# Tuning a minibinder against a STAS/SEC14 domain protein

The target is a STAS/SEC14 domain-containing protein from Pseudodesulfovibrio sp. zrk46.

Target sequence: MAVSINFIDKGTYVIAEPDGTISSHEEMTAYAKDIIRGAARLDRKKVLIRGQNITMQLSAYDTIAFAETMDEISLALGGYRIAVVTAEQSAKSRSMIETALVNRSVEYRVCTSEECALGWLRLD

Starting binder: MSLLEKVKKEVEKLRKEAKKPMKRKEYKDLLRRIKKLMEKIREEEGKGLTPEEVKENSEELAKIYFGAERDFYRRERRRRRKRQ

Structure prediction before any mutation:
């Protein structure tokens, strides 16, 4: 079982609370699509992801394979602004995904505090 | 030359190529070659390469891959700003 996501509608943005383990590029892609679908269902363009309960167990191969799907994912994220809150020790390991999305003009930021995420999302 | 030595040589060659300015076609070719080497390394696990050797070299290849991507897009932005 990969990841379940609880969505909390805050009126001007949505909070996504994923919980679980991502252990393949297929699961990473499914997770990304679930985030997009949840935000779209609530018609919110600003997403705060509480990513502290995600365990990432991706091989180097899986990170490259996921990056190859990034053109499609980044198109679906057009018009969205996204912040992911993660533990400080995990922020660097997530920077490759941030770089790939930002390179494709997606408004995406990895933060180590909710204060950082709210500031990035322009909600403070 | 052992399989490990051949792999390490190719990784170093790709690392050096990734640091040079590249056009889009050369950049895409580099990424394809990195992926092919990573697949070959995975096939050799438990045969010509230990799990540790596969892990170490795959991690180096991933670093090269994403570094090249970052550098390519940054250089493309600078190149567009200087065009008349």
């Amino acid at each position: 079982m990969a990841v379940s996501i609880n969505f909390i509608d805050k009126g001007t943005y949505v909070i996504a609370e994923p919980d679980g383990t991502i252990s393949s590029h297929e699961e990473m892609t499914a997770y990304a699509k679930d985030i997009i679908r949840g935000a779209a269902r609530l018609d919110r363009k600003k997403v705060l992801i509480r990513g502290q309960n995600i365990t990432m167990q991706l091989s180097a191969y899986d990170t490259i394979a996921f990056a190859e799907t990034m053109d499609e994912i980044s198109l679906a994220l057009g018009g969205y602004r996204i912040a992911v809150v993660t533990a400080e020790q995990s922020a660097k390991s997530r920077s490759m995904i941030e770089t790939a999305l930002v390179n494709r003009s997606v408004e995406y930021r990895v933060c180590t505090s909710e204060e950082c995420a709210l500031g990035w999302l322009r909600l403070d | 030359m052992s399989l490990l030595e051949k792999v390490k040589k190719e990784v170093e060659k790709l690392r050096k190529e990734a640091k040079k300015p590249m056009k889009r076609k050369e950049y895409k070719d580099l990424l394809r070659r990195i992926k092919k080497l990573m697949e070959k390394i995975r096939e050799e696990e438990g045969k010509g390469l230990t799990p540790e050797e596969v892990k170490e070299n795959s991690e180096e290849l991933a670093k090269i891959y994403f570094g090249a991507e970052r550098d390519f897009y940054r250089r493309e932005r600078r190149r567009r700003r200087k065009r008349q």

Every structure and outcome here comes from computed predictions of the interface, not from measurements.

## Round 1

Does K35→H/E69→D push the binder's predicted affinity up or down? In the starting design, binder K35 forms a salt bridge with target E68, and binder E69 forms one with target R104.

Up, and the variant becomes the incumbent, the design that further mutations build on. In the binder's second helix, H35 loses the bridge but rests against target I64 and E68. In the third helix, D69 keeps its bridge with a shorter side chain. Binder K28 also pairs with target D71. The shorter acid may let the helices settle differently, but neither mutation can be credited alone.

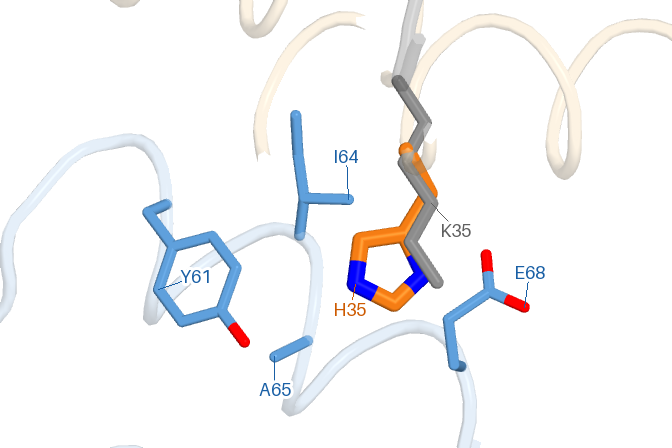
K35→H, with the old side chain in gray, the new one in orange and target Y61, I64, A65 and E68 in blue. Each close-up shows one of several predicted models, with close polar atoms joined by dashes; a bond that most other predictions lack is treated as absent in the text.

## Round 2

What is the expected effect of E59→D on binding? Binder E59, in the third helix, only grazes target A60.

Essentially none is expected, so the incumbent stays. D59 grazes the same residue, and binder A62 gains a contact with it. Shortening a marginal side chain while keeping its charge probably changes too little to matter.

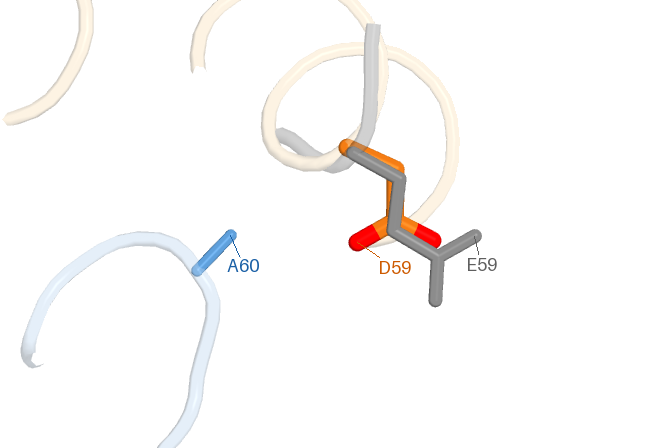
E59→D beside target A60.

## Round 3

Will M38→I let the modelled binder engage the target more strongly? Binder M38, in the second helix, lies against target A60, Y61 and I64.

Yes, more strongly by prediction, and I38 is carried forward. It touches the same residues, so the contacts alone do not explain the gain. Branched isoleucine is less flexible than methionine and may cover this nonpolar patch with less loss of freedom.

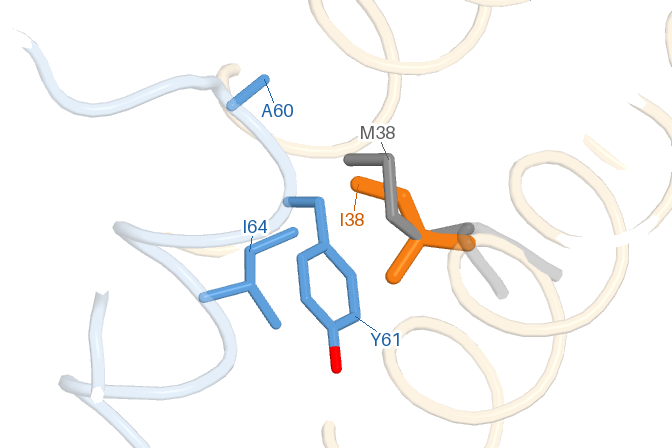
M38→I with target A60, Y61 and I64.

## Round 4

Should H35→K/K63→M/Y73→K go into the design? Binder H35 touches target I64 and E68. In the binder's third helix, K63 has no lasting partner, while Y73 leans on target N103 and R104.

Yes; the set seems to boost predicted binding and gives a new incumbent. The restored K35 regains its salt bridge with target E68, and M63 brushes target K92 and M96. K73 keeps the tyrosine's neighbours and bridges to target D71, which binder K28 releases. The new pairings may outweigh placing K73 near the positive target R104, though the three mutations' shares cannot be separated.

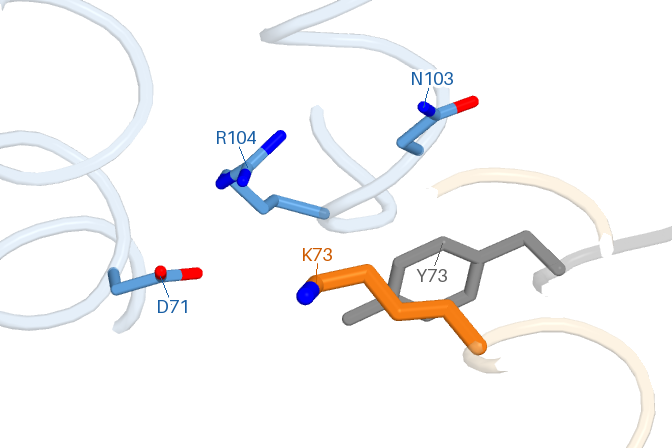
Y73→K with target D71, N103 and R104.

## Round 5

Which way does K6→E move the computed affinity? Binder K6 sits in the first helix and makes no sustained contact with the target.

In neither direction, it seems, and K6 stays. E6 finds no partner either, so the charge reversal is probably too remote to register.

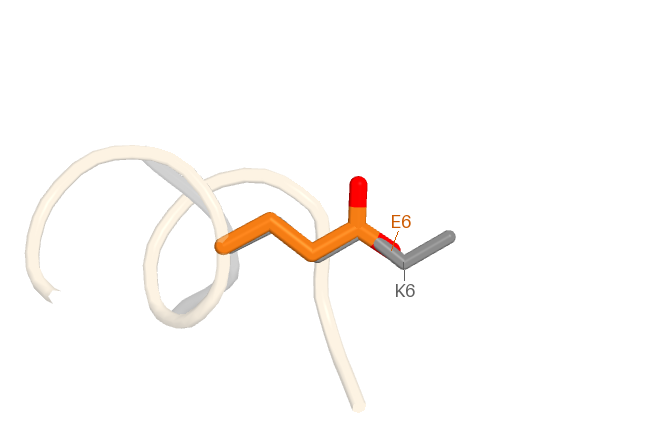
K6→E, with no target residue near enough to draw.

## Round 6

What should we expect Y27→I to do to binding? Binder Y27 belongs to the second helix and has no regular partner on the target.

It is expected to enhance binding, and I27 joins the incumbent. It also stays off the target, while binder K35 and Y65 lose packing against target I64 and E68, respectively. These contacts do not account for the gain; an effect on how the binder's own helices sit is one possibility.

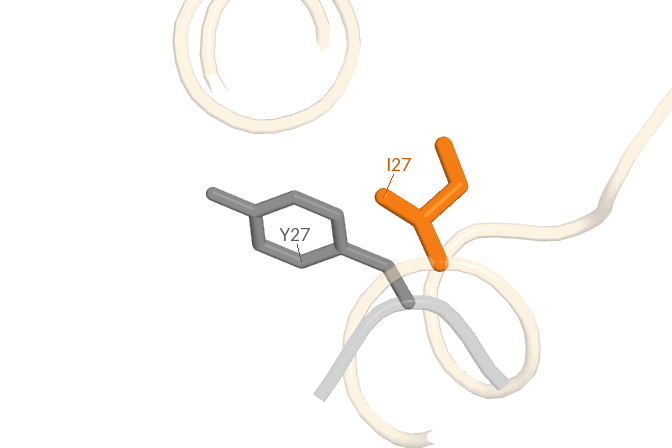
Y27→I, with no target residue within drawing range.

## Round 7

Is K73→R predicted to tighten the binder's hold? Binder K73 bridges to target D71 and touches target N103 and R104, close to the latter's positive charge.

No, the predicted hold is far weaker, and K73 stays. R73 makes the same contacts, which leaves the large drop unexplained. Perhaps its bulkier charged group is harder to accommodate beside the target's arginine.

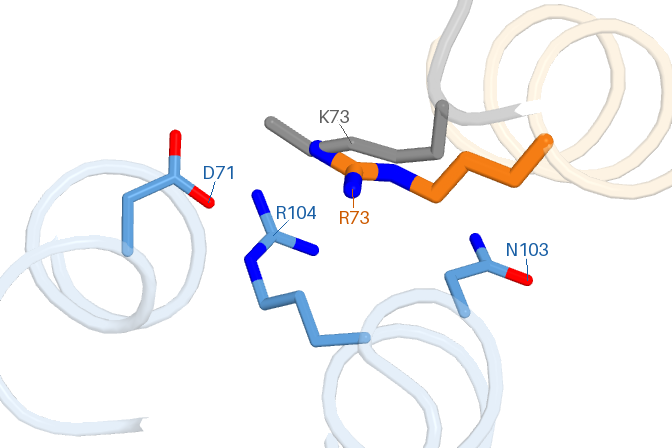
K73→R with target D71, N103 and R104.

## Round 8

Is E59→W/Y65→M/F66→L worth adopting in the third helix? In the incumbent, E59 now forms a salt bridge with target K92. Binder Y65 touches target I64 and hydrogen-bonds to target E68. Binder F66 nestles among target T63, I64, A67, M96, T99 and A100, with a backbone hydrogen bond to target N103.

No; it seems to undermine predicted binding severely. The variant cannot be placed reliably on the target, so its contacts are unknown. Losing two interface rings and a salt bridge is a plausible cause, but no single mutation can be blamed.

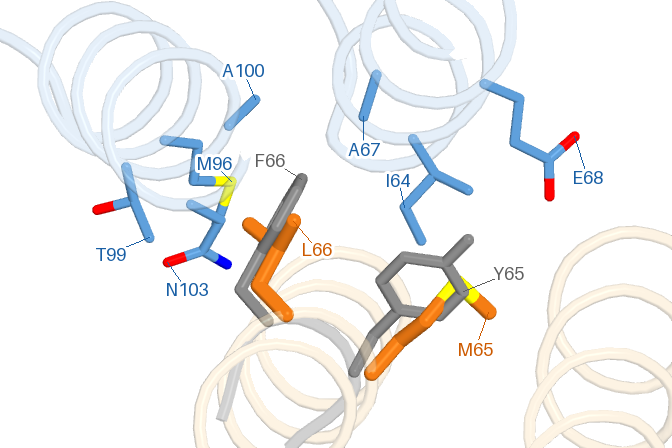
Y65→M/F66→L overlaid on the incumbent's pose, with target I64, A67, E68, M96, T99, A100 and N103.

## Round 9

Does E59→I/A62→E raise or lower the predicted affinity? Binder E59 pairs with target K92, and binder A62, a turn further along, touches target M96.

It lowers it sharply, and the incumbent stands. No dependable binding arrangement emerges. Isoleucine cannot form the salt bridge, and glutamate may force bulk and charge into a small nonpolar space; either or both could be responsible.

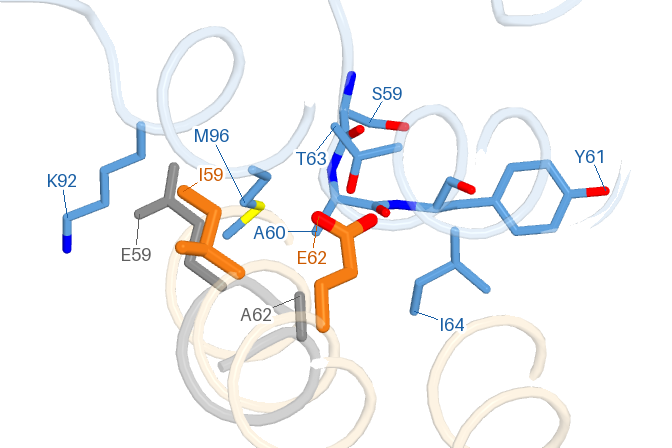
E59→I/A62→E overlaid on the incumbent's pose, with target residues including A60, T63, K92 and M96.

## Round 10

How is S58→D/E59→M expected to affect binding? In the binder's third helix, S58 just reaches target A60, and E59 bridges to target K92.

It is expected to diminish binding, so neither mutation is kept. D58 still only skims target A60, while M59 trades the salt bridge for contact with target M96. The nonpolar contact may be a poor substitute for the charge pair, although the added charge at binder position 58 could also contribute.

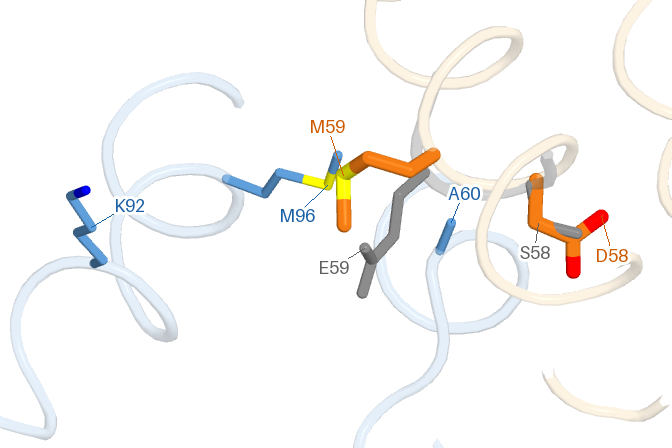
S58→D/E59→M with target A60, K92 and M96.

## Round 11

Will Y65→F strengthen the modelled interaction? Binder Y65 rests on target I64 and hydrogen-bonds to target E68.

No, the modelled interaction is much weaker, and Y65 stays. F65 touches target I64 and A67 but lacks the hydrogen bond. Neighbouring binder F66 loses contact with target I64 and T99, along with its backbone bond to target N103, and new contacts from binder L31 do not compensate. The tyrosine hydroxyl probably helps seat this whole stretch of helix.

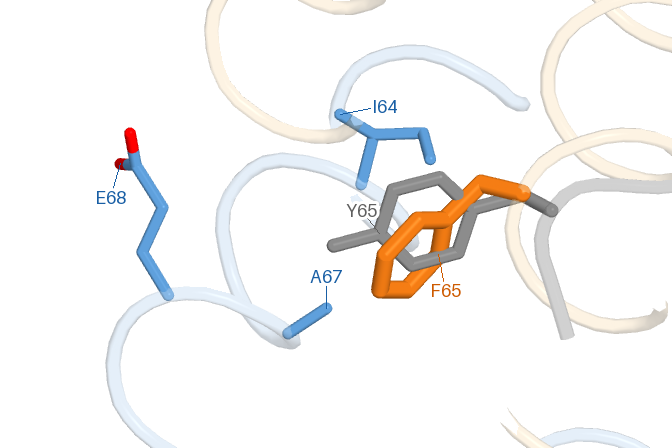
Y65→F with target I64, A67 and E68.

## Round 12

Should the design take on E39→L/Y65→L/D69→N? Binder E39, in the second helix, touches target Y61, and binder Y65 meets target I64 and E68. Binder D69 hydrogen-bonds to target N103 and bridges to target R104.

No; predicted binding suffers greatly. L39 still touches target Y61, but L65 keeps only target I64, and N69 merely rests against target N103. Binder K73 also loses its bridge to target D71. The loss of these polar links probably drives the drop, though the mutations are not separated here.

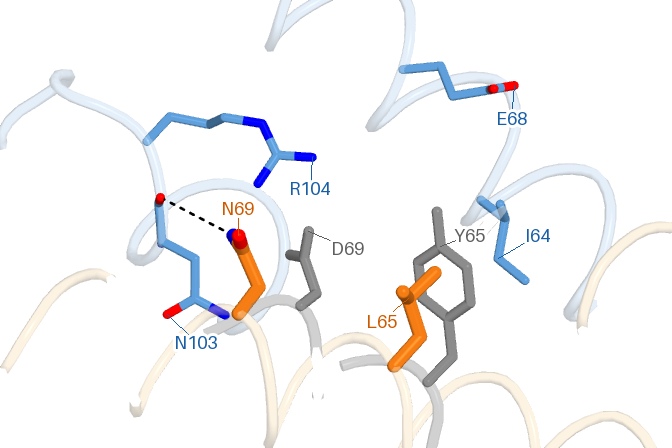
Y65→L/D69→N with target I64, E68, N103 and R104.

## Round 13

Does D69→Q send the computed affinity up or down? Binder D69 holds target N103 by a hydrogen bond and target R104 by a salt bridge.

Far down, so D69 stays. Neutral Q69 preserves the hydrogen bond but loses the bridge, and binder K73 loses both its bridge to target D71 and its packing against target R104. The acid may organise this cluster by offsetting the neighbouring positive charges. That would fit round 12, where the K73 bridge also disappears with a neutral residue at binder position 69.

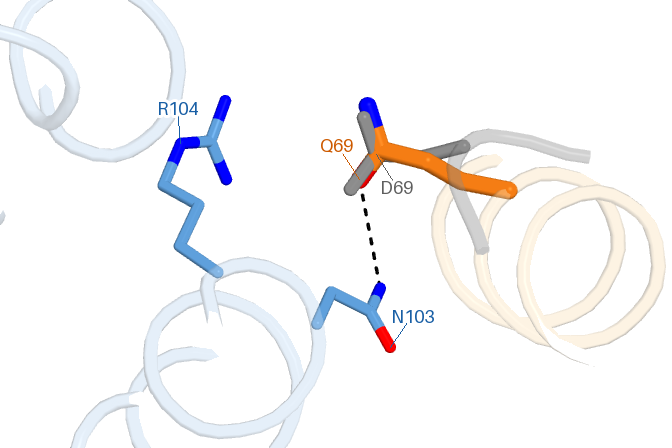
D69→Q with target N103 and R104.

## Round 14

What effect on binding is expected from I38→A/E59→S/F66→E? Binder I38 touches target Y61, binder E59 pairs with target K92, and binder F66 fills the pocket lined by target T63, I64, A67, M96, T99 and A100.

A large loss is expected, and the incumbent remains. The variant's position is too uncertain to assign contacts. Burying an acid in a mostly nonpolar pocket is probably costly, but the other mutations also remove bulk and a charge pair.

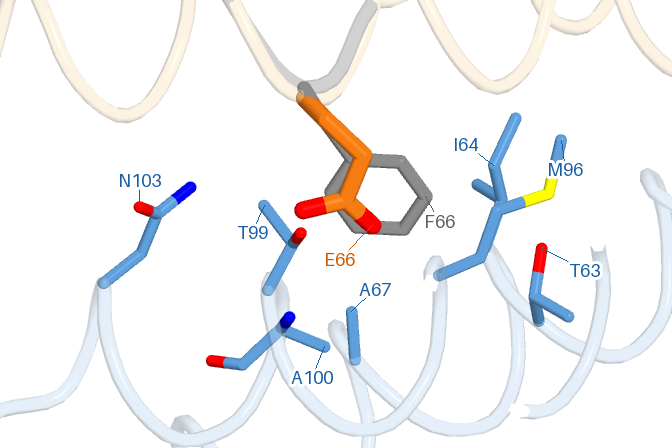
F66→E overlaid on the incumbent's pose, with target T63, I64, A67, M96, T99, A100 and N103.

## Round 15

Will E39→D/R42→H give a stronger predicted grip? Binder E39 and R42, both in the second helix, lie against target Y61.

No, about as strong, and the incumbent is unchanged. H42 maintains its contact, while D39 scarcely reaches the tyrosine. Binder K35 loses its bridge to target E68, but binder K35, I38 and A62 all gain contact with target I64. These gains and losses may cancel.

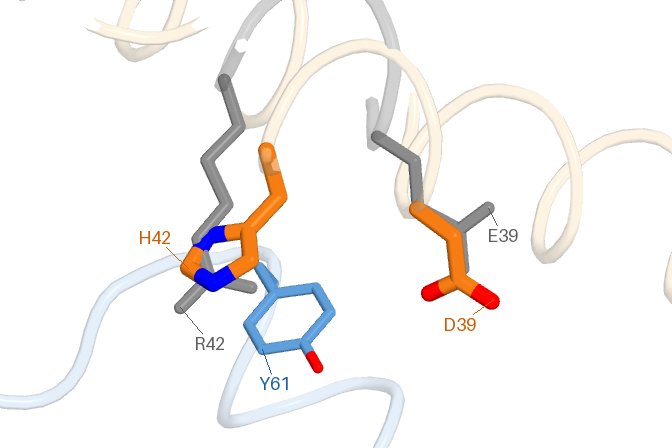
E39→D/R42→H beside target Y61.

## Round 16

Does R42→M belong in the design? Binder R42 leans on target Y61.

It is optional; predicted binding seems unaffected, and R42 is retained. M42 meets the same tyrosine, and binder K35 adds a contact with target I64. Together with the histidine in round 15, this suggests that the position supplies contact surface and does not need a positive charge.

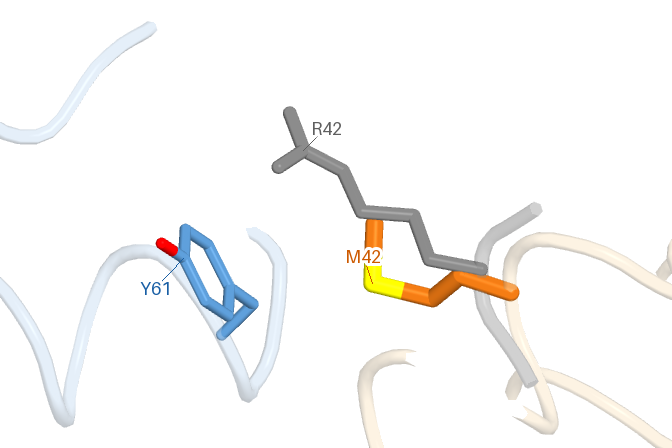
R42→M beside target Y61.

## Round 17

Does predicted affinity rise or fall with F66→Y? Binder F66 sits among target T63, I64, A67, M96, T99 and A100 and makes a backbone hydrogen bond to target N103.

It falls, and F66 stays. Y66 keeps all those contacts and adds hydrogen bonds to target T63 and to the backbone of target T63 and I64. The extra bonds may not repay the cost of stripping water from the hydroxyl and fitting it into a snug pocket.

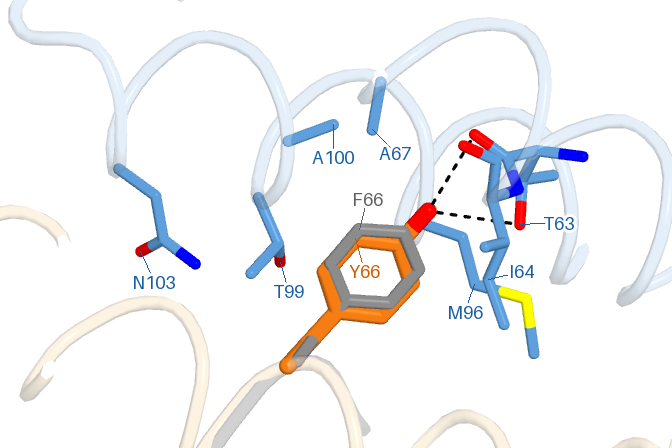
F66→Y with target T63, I64, A67, M96, T99, A100 and N103.

## What the predictions favor

The best design is the incumbent from round 6, predicted to bind far better than the start. It carries Y27→I/M38→I/K63→M/E69→D/Y73→K, with binder position 35 back to lysine.

Final binder: MSLLEKVKKEVEKLRKEAKKPMKRKEIKDLLRRIKKLIEKIREEEGKGLTPEEVKENSEELAMIYFGADRDFKRRERRRRRKRQ

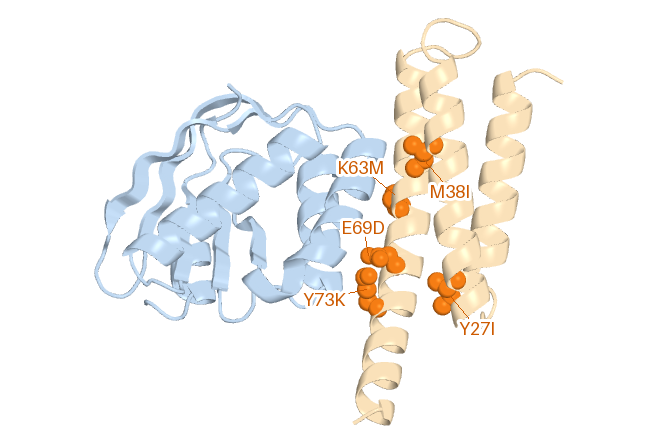
The final complex, with the target in pale blue, the binder in pale orange and side chains that differ from the start as orange spheres.

The predictions favor a binder whose third helix presents two particular rings: phenylalanine at 66 for the pocket around target A67 and M96, and tyrosine at 65 to hydrogen-bond with target E68. Beside them, they favor an acid at binder position 69 for target R104, and lysine at binder position 73 for target D71. Binder E59 facing target K92 and a small binder A62 against target M96 also look worth keeping, though that evidence comes from combined mutations.

On the binder's second helix, isoleucine is preferred to methionine at 38, near target Y61, and to tyrosine at 27, off the interface. Binder positions 39 and 42 appear more tolerant.

The changes to avoid in the binder are removing the hydroxyl at 65, adding a hydroxyl or probably a charge at 66, neutralising 69 and putting arginine at 73. At these positions, even a close chemical relative weakens predicted binding.